# Fitting a helical minibinder to a TfoX N-terminal domain

The site on this bacterial TfoX N-terminal domain-containing protein mixes aromatic and aliphatic side chains with lysines and arginines, largely on strands and loops. A binder has to cover the greasy parts without stranding the neighbouring charges away from water or a partner.

Target sequence: MAKFFSLTWAFEAFEDSPTFFTKRMFGGLAAYVEGKMVLVIFENPDDREYRGKVYNFDLWNGILLPLERKVHATLINDFPELINHPVLPKWLYLPMSNEYFETTIETISSLIAKNDPRFGIYPQTKTSKKLKKKK

Starting binder, 85 residues: GIEEELEKLFEEVLEKWQNGEDEEELAREFVEKMLEVMPPKDAKKAALDFIFDFAENDDEEDSYIMLFFILYGELEEVLEELEEQ

Backbone model:
Amino acid sequence: MAKFFSLTWAFEAFEDSPTFFTKRMFGGLAAYVEGKMVLVIFENPDDREYRGKVYNFDLWNGILLPLERKVHATLINDFPELINHPVLPKWLYLPMSNEYFETTIETISSLIAKNDPRFGIYPQTKTSKKLKKKK
Amino acid sequence: GIEEELEKLFEEVLEKWQNGEDEEELAREFVEKMLEVMPPKDAKKAALDFIFDFAENDDEEDSYIMLFFILYGELEEVLEELEEQ
Repeated sequence: MAKFFSLTWAFEAFEDSPTFFTKRMFGGLAAYVEGKMVLVIFENPDDREYRGKVYNFDLWNGILLPLERKVHATLINDFPELINHPVLPKWLYLPMSNEYFETTIETISSLIAKNDPRFGIYPQTKTSKKLKKKK
Repeated sequence: GIEEELEKLFEEVLEKWQNGEDEEELAREFVEKMLEVMPPKDAKKAALDFIFDFAENDDEEDSYIMLFFILYGELEEVLEELEEQ
């Protein structure tokens, strides 16, 4: 039933926080700290196709960073290996196949542990807006 | 069609969530209703396509994407249980 994730070392810098918890989501494991979803690990290799395009990296095998678009530029400047996820372009992604994967994630995890404000999004907002998705 | 029914289900879930209903209870209701209107093999793909269309839109709130991730997670768990029968 439960999938074991080998990438949980990505949480080590902040997992001792009293506010830390994880949740299974979307075939991955999301980490929360200070009420924000800060990092999602995925371990689903060999899925490289989306809407007819084939990518040279696995789309769901690596680390997804939930965050706001306004911080993208500064984060990509600091970590040029980060990309917009091809399926979820509002968020940044680092595939496990990237040669800087471990070093970059260790650094990002440390920044999360220091409450760097660029990382994470809050899970709830109250709004009266209807769904805006139209073709 | 199935796309219209799925859109109605997501709108109902979103409205209840905005009114303070519990995310885990909503996820269970969503999965139950979804599987009433489509076979399990179609449910996963339909939900993914809807969420991904939603996520491509820069104007949509991140909290809606996170809510839909929770709904999809419950769907995955239910489908995994069905495969183990």

The structures and the gains or losses in binding were all computed, and none was checked by experiment. The starting design had no reliable placement on the target. Each step mutated the best design so far, called the template, and was judged against it.

## Step 1: E24D and S63N

E24D and S63N gave a large predicted gain and defined the new template. The binder now settled into a pose, with Asp24 on helix 2 forming a salt bridge to target Lys23 and Asn63 on helix 4 hydrogen-bonding to target Gln124. Asparagine reaches further than serine, and its amide pairs well with a glutamine, but either mutation could have been responsible.

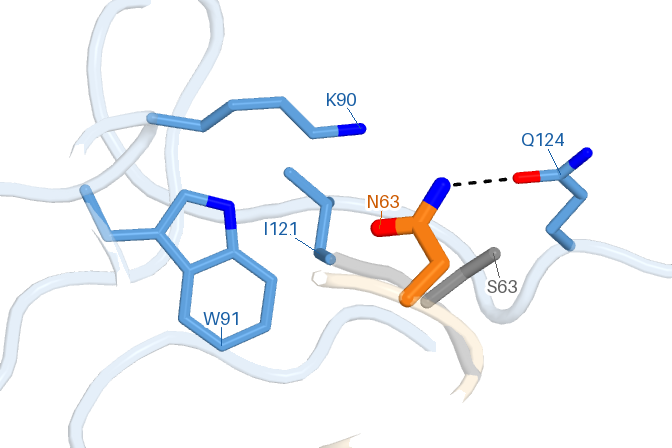
S63N near target Lys90, Trp91, Ile121 and Gln124, with the old binder laid onto the new pose, the old side chain gray, the new one orange and the target's residues blue. Throughout, dashed lines are the polar contacts of just the one model drawn; a bond that most other predictions lack is treated as absent in the text.

## Step 2: E76Y and E77M

E76Y with E77M produced a large predicted loss, and the template stood. On helix 4, Glu76 had formed a salt bridge with target Arg24 and a hydrogen bond to the backbone of target Gly27, while Glu77 lay against the same arginine. The variant could not be placed reliably, plausibly because neutral side chains left that arginine less well compensated.

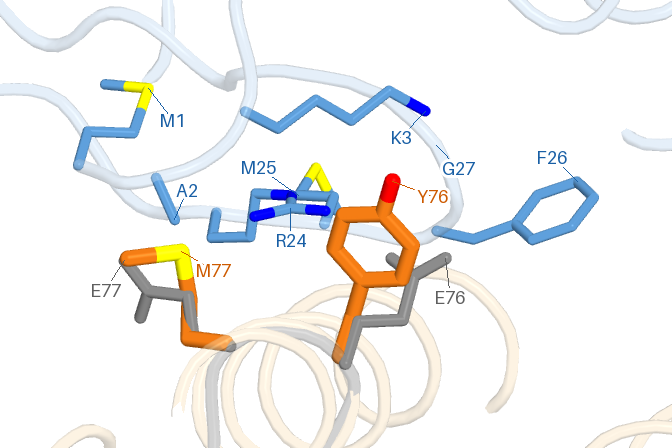
E76Y and E77M laid onto the earlier pose, beside target Arg24, Met25, Phe26 and Gly27.

## Step 3: E7F, I65V and E76D

E7F, I65V and E76D were discarded after a large predicted loss. Glu7 on helix 1 had paired with target Lys133, and Ile65 on helix 4 had rested against target Leu88. Aspartate kept the charge at position 76 but may have been too short to reach both Arg24 and Gly27 of the target. No dependable pose remained to distinguish these possible causes.

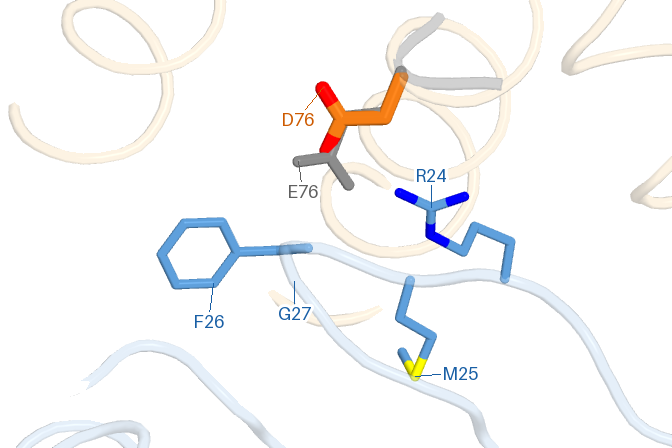
E76D laid onto the earlier pose, near target Arg24 and Gly27.

## Step 4: E23K, F69L and E84K

A large predicted loss also followed E23K, F69L and E84K, which were dropped. Phe69 on helix 4 had nestled against target Met25, Phe26 and Trp60, with a backbone hydrogen bond to Phe26, and leucine offers less surface for that packing. E23K put a like charge opposite target Lys23, its former salt-bridge partner, whereas Glu84 had only grazed target Ala2. The variant had no settled pose.

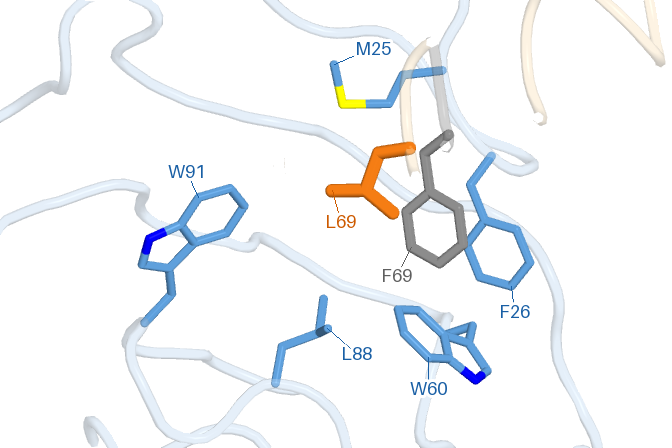
F69L among target Met25, Phe26, Trp60, Leu88 and Trp91.

## Step 5: F69Y and E80V

For F69Y and E80V the predicted loss was large, so neither was kept. Again the pose became uncertain. Tyrosine brought a hydroxyl into the nonpolar surroundings of Phe69, where it may have lacked room or a partner. Valine, further along helix 4, could not replace the salt bridge from Glu80 to target Arg24.

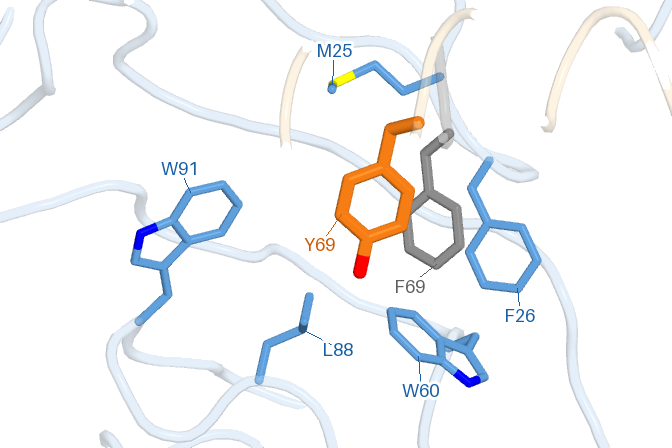
F69Y with target Met25, Phe26, Trp60, Leu88 and Trp91.

## Step 6: F52Y and I70M

F52Y and I70M gave a predicted loss, leaving the template unchanged. Phe52 on helix 3 had packed against target Phe26 and Trp60, but the tyrosine lay against target Tyr50 and Val87 instead. Met70 on helix 4 touched target Met25, as isoleucine had. Binder Asp62 gained polar bonds to target Lys90 and Trp91, which perhaps did not offset the lost aromatic packing and Phe68's separation from target Leu131.

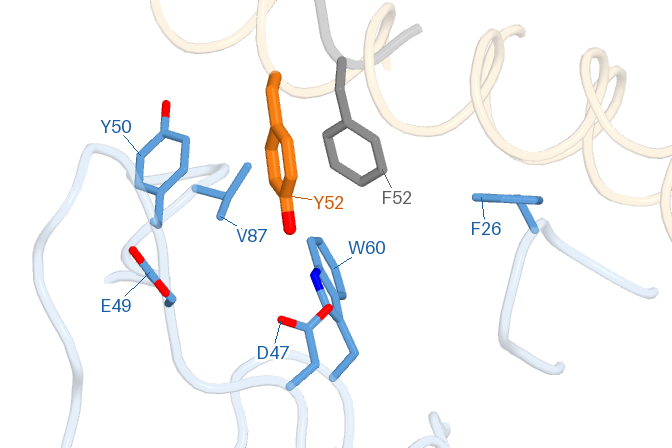
F52Y near target Phe26, Tyr50, Trp60 and Val87.

## Step 7: W17V, L48R and F52Y

W17V, L48R and F52Y yielded a predicted gain, and all entered the template. This time Tyr52 contacted target Phe26, Tyr50, Trp60 and Val87 together, and hydrogen-bonded to Trp60. Arg48, also on helix 3, kept leucine's contact with target Phe26 and added a salt bridge to target Asp47, a role suited to its long aliphatic stem and charged tip. On helix 1, Trp17 had leaned on target Gln124, whereas valine merely brushed target Thr125.

Elsewhere, binder Ile51 met target Phe26, and binder Asp58 and Glu60 paired with target Lys90 and Arg69, respectively. Since F52Y had also appeared in step 6, its value seemed to depend on the accompanying mutations.

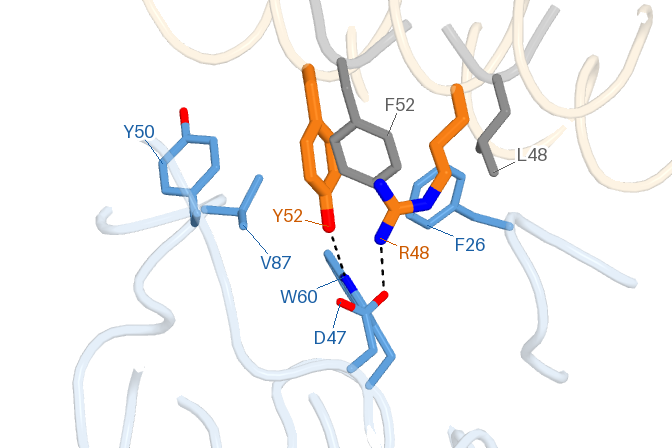
F52Y and L48R with target Phe26, Asp47, Tyr50, Trp60 and Val87.

## Step 8: I51T and E60S

I51T and E60S were rejected with a large predicted loss. Thr51 on helix 3 still touched target Phe26, though with a smaller, more polar side chain. In the following loop, Glu60's salt bridge to target Arg69 gave way to a backbone hydrogen bond from Ser60 to target Lys90. Poorer nonpolar cover and the missing charge pair could both have contributed.

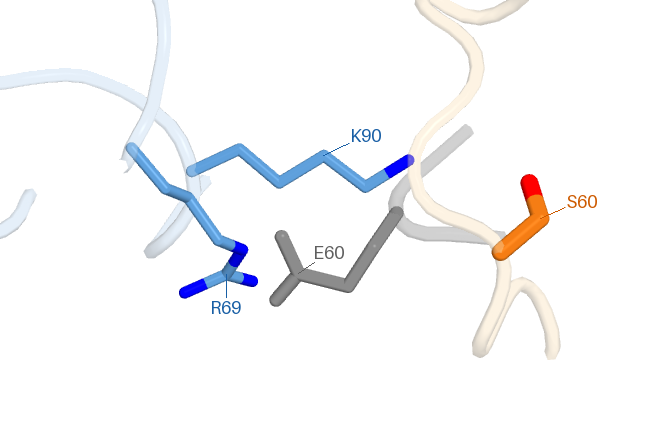
E60S beside target Arg69 and Lys90.

## Step 9: E11L, Q18T and R48I

E11L, Q18T and R48I led to a predicted loss and were set aside. On helix 1, Leu11 preserved the contact with target Leu131, but Thr18 only skimmed target Thr127 and its neighbours, where glutamine had packed. Ile48 stayed against target Phe26 without the salt bridge to target Asp47. Binder Asp24 also lost target Lys23, and Tyr52 left target Phe26, which may have outweighed some new packing along helix 4.

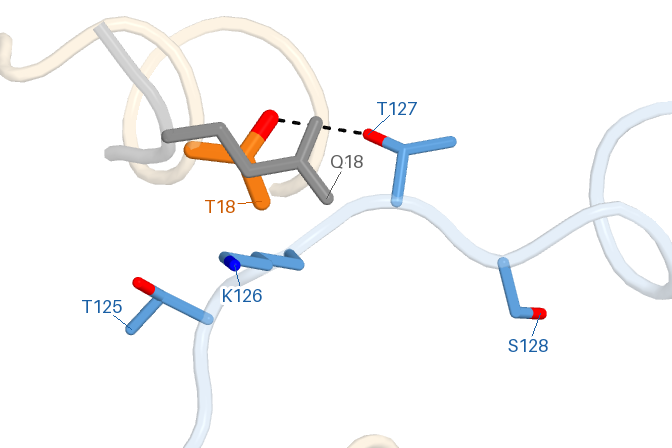
Q18T alongside target Thr125, Lys126, Thr127 and Ser128.

## Step 10: Y52W and I65D

The predicted loss from Y52W and I65D was large, and the template was retained. No reliable pose emerged. Tryptophan may have been too bulky for the space Tyr52 occupied among the target's aromatic rings, and it lacks the hydroxyl. Aspartate replaced the isoleucine that had packed against target Leu88, where a charge would be costly to bury.

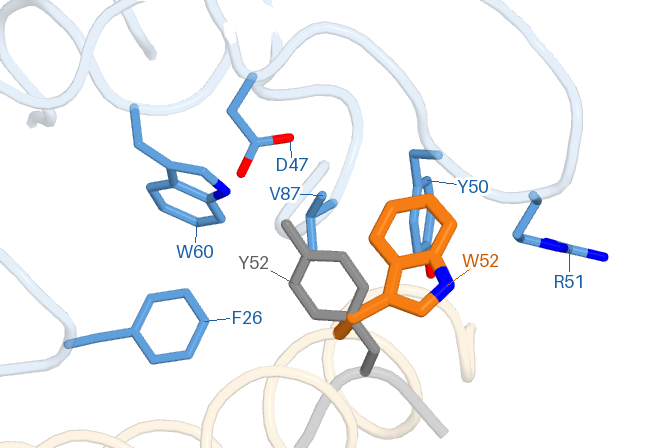
Y52W laid onto the earlier pose, among target Phe26, Tyr50, Trp60 and Val87.

## Step 11: E7K and A55T

E7K and A55T brought a large predicted loss and went no further. Neither residue at position 7 held a steady target contact. On helix 3, Ala55 had lightly touched target Val87, and threonine added only glancing contacts with target Tyr50 and Arg51. Target Lys90 switched its salt bridge from binder Asp58 to Asp62. These modest changes did not explain the size of the loss.

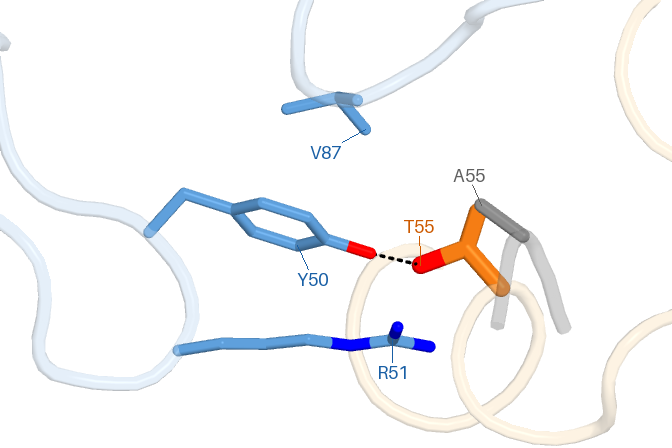
A55T near target Tyr50, Arg51 and Val87.

## Step 12: E11A and E56P

With E11A and E56P came a large predicted loss, so the template stayed. Glu11 had packed against target Leu131, and Glu56 on helix 3 had formed a salt bridge with target Arg51. Neither replacement held a steady contact. Proline lacks a backbone amide hydrogen and may have distorted the helix. The pose shifted, Tyr52 left target Phe26, and binder Asp58 and Glu60 lost their salt bridges.

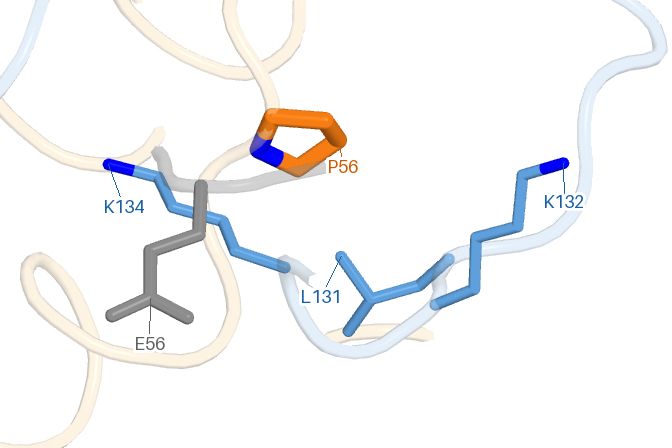
E56P with the old binder laid onto the new pose, near target Leu131, Lys132 and Lys134.

## Step 13: E11D, E56A and E83F

E11D, E56A and E83F likewise gave a large predicted loss and were not kept. Asp11 no longer engaged target Leu131, and Ala56 only grazed target Tyr50 and Arg51. Phe83 on helix 4 lost even glutamate's faint touch on target Met1. Binder Tyr52, Asp58 and Glu60 shed the same contacts as in step 12, although alanine suits helices, so proline alone was unlikely to explain that pattern.

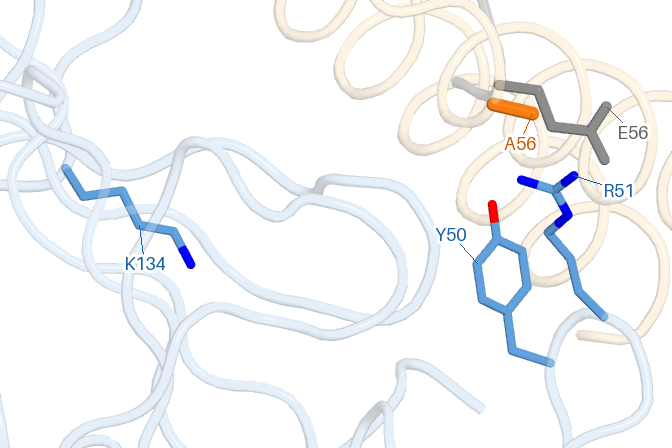
E56A near target Tyr50, Arg51 and Lys134.

## Step 14: E23L and M66I

E23L and M66I produced a predicted gain and were carried forward. Glu23 on helix 2 had been only marginally in contact with target Lys23. In a shifted pose, Leu23 packed against target Gln124 and made a backbone-to-backbone hydrogen bond with it. Ile66 on helix 4 kept methionine's nonpolar contacts with target Met37, Ile121 and Pro123, giving up Tyr122.

The backbones of binder Val17 and Glu21 also bonded to target Gln124, and that of Gly20 to target Lys129. This network apparently outweighed the packing lost from Glu11, Phe54 and Glu56, though neither mutation could be credited alone.

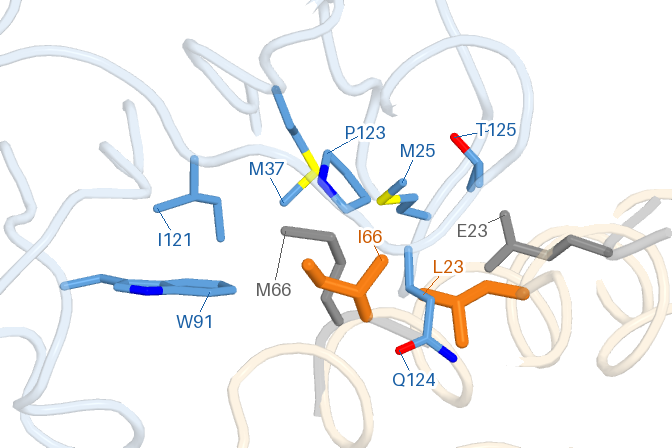
M66I and E23L with target Met37, Ile121, Pro123 and Gln124.

## Step 15: V17H, I70H and E76A

V17H, I70H and E76A caused a large predicted loss and were discarded. The binder could no longer be positioned with confidence. Val17 had bonded to target Gln124 through its backbone, and a larger side chain may have disturbed that approach. His70 introduced a polar ring where isoleucine had packed against target Lys23 and Met25. Ala76 lacked the carboxylate that had engaged target Arg24 and Gly27.

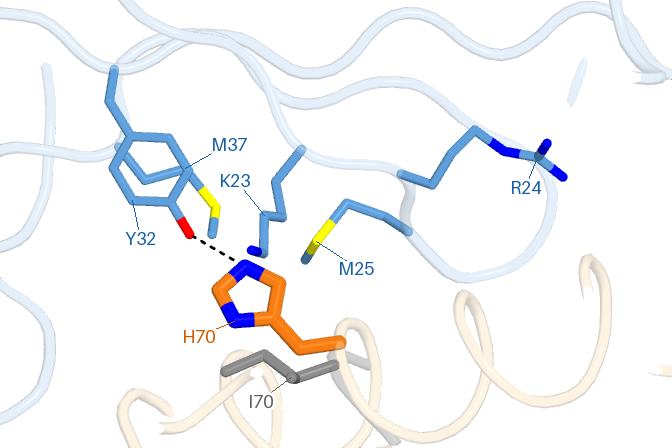
I70H near target Lys23, Arg24, Met25, Tyr32 and Met37.

## Step 16: I51V and E56P

I51V and E56P resulted in a large predicted loss, and the template remained. Val51 still touched target Phe26. Glu56 had only brushed target Tyr50 and Arg51, and proline brushed target Lys134 instead. The pose moved, bringing binder Phe10 and Phe50 against target Leu131 but breaking the backbone hydrogen bonds from Val17, Gly20 and Glu21. With so little direct contact at stake at position 56, a distorted helix 3 was a plausible cause.

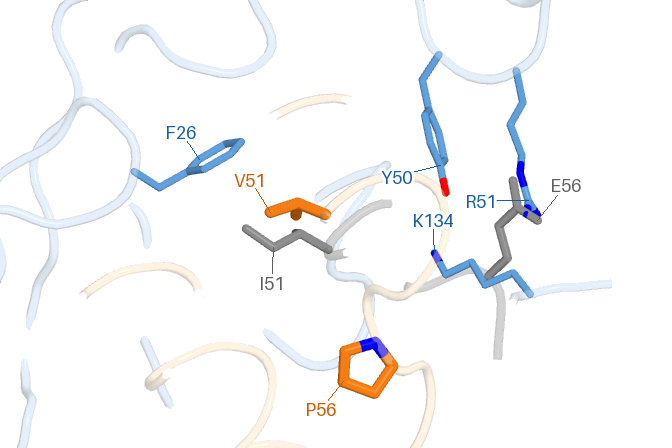
I51V and E56P with target Phe26, Tyr50, Arg51 and Lys134.

## The resulting design

The best design was that of step 14, carrying W17V, E23L, E24D, L48R, F52Y, S63N and M66I. It had a confidently modelled interface and a large predicted gain over the start.

Final sequence: GIEEELEKLFEEVLEKVQNGEDLDELAREFVEKMLEVMPPKDAKKAARDFIYDFAENDDEEDNYIILFFILYGELEEVLEELEEQ

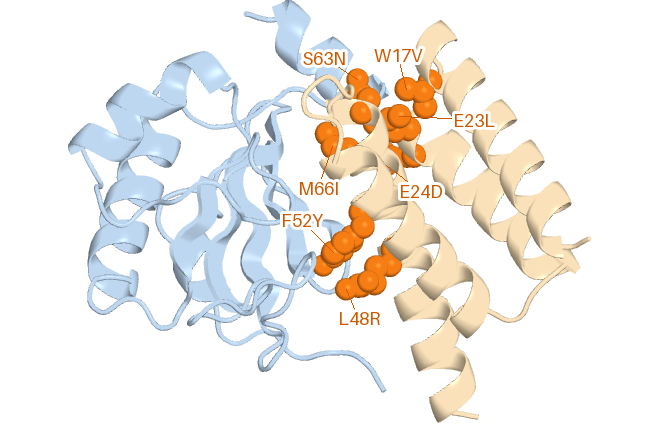
The whole final complex, with the target pale blue, the binder pale orange and the side chains that differ from the start as orange spheres.

## What this target wants

Mutations always came in groups, so preferences at single positions were inferences. The predictions favored a nonpolar core around target Phe26, approached by binder Arg48, Ile51 and Tyr52 from helix 3 and by Phe69 and Tyr72 from helix 4. Isoleucines at binder positions 65, 66 and 70 extended it over target Leu88, Met37 and Met25, respectively.

At the rim, the predictions favored acids facing the target's bases: Glu76 and Glu80 at Arg24, Asp24 at Lys23, Glu25 at Lys126, Asp58 at Arg69 and Asp62 at Lys90. Target Gln124 was best met by Asn63, Leu23 and the binder's backbone at positions 17 and 21.

Every variant that replaced binder Glu76 or Phe69, even conservatively, lost its pose. The predictions also disfavored combinations that shrank Ile51, put tryptophan at 52 or proline at 56, or placed charged or polar groups at 65 and 70.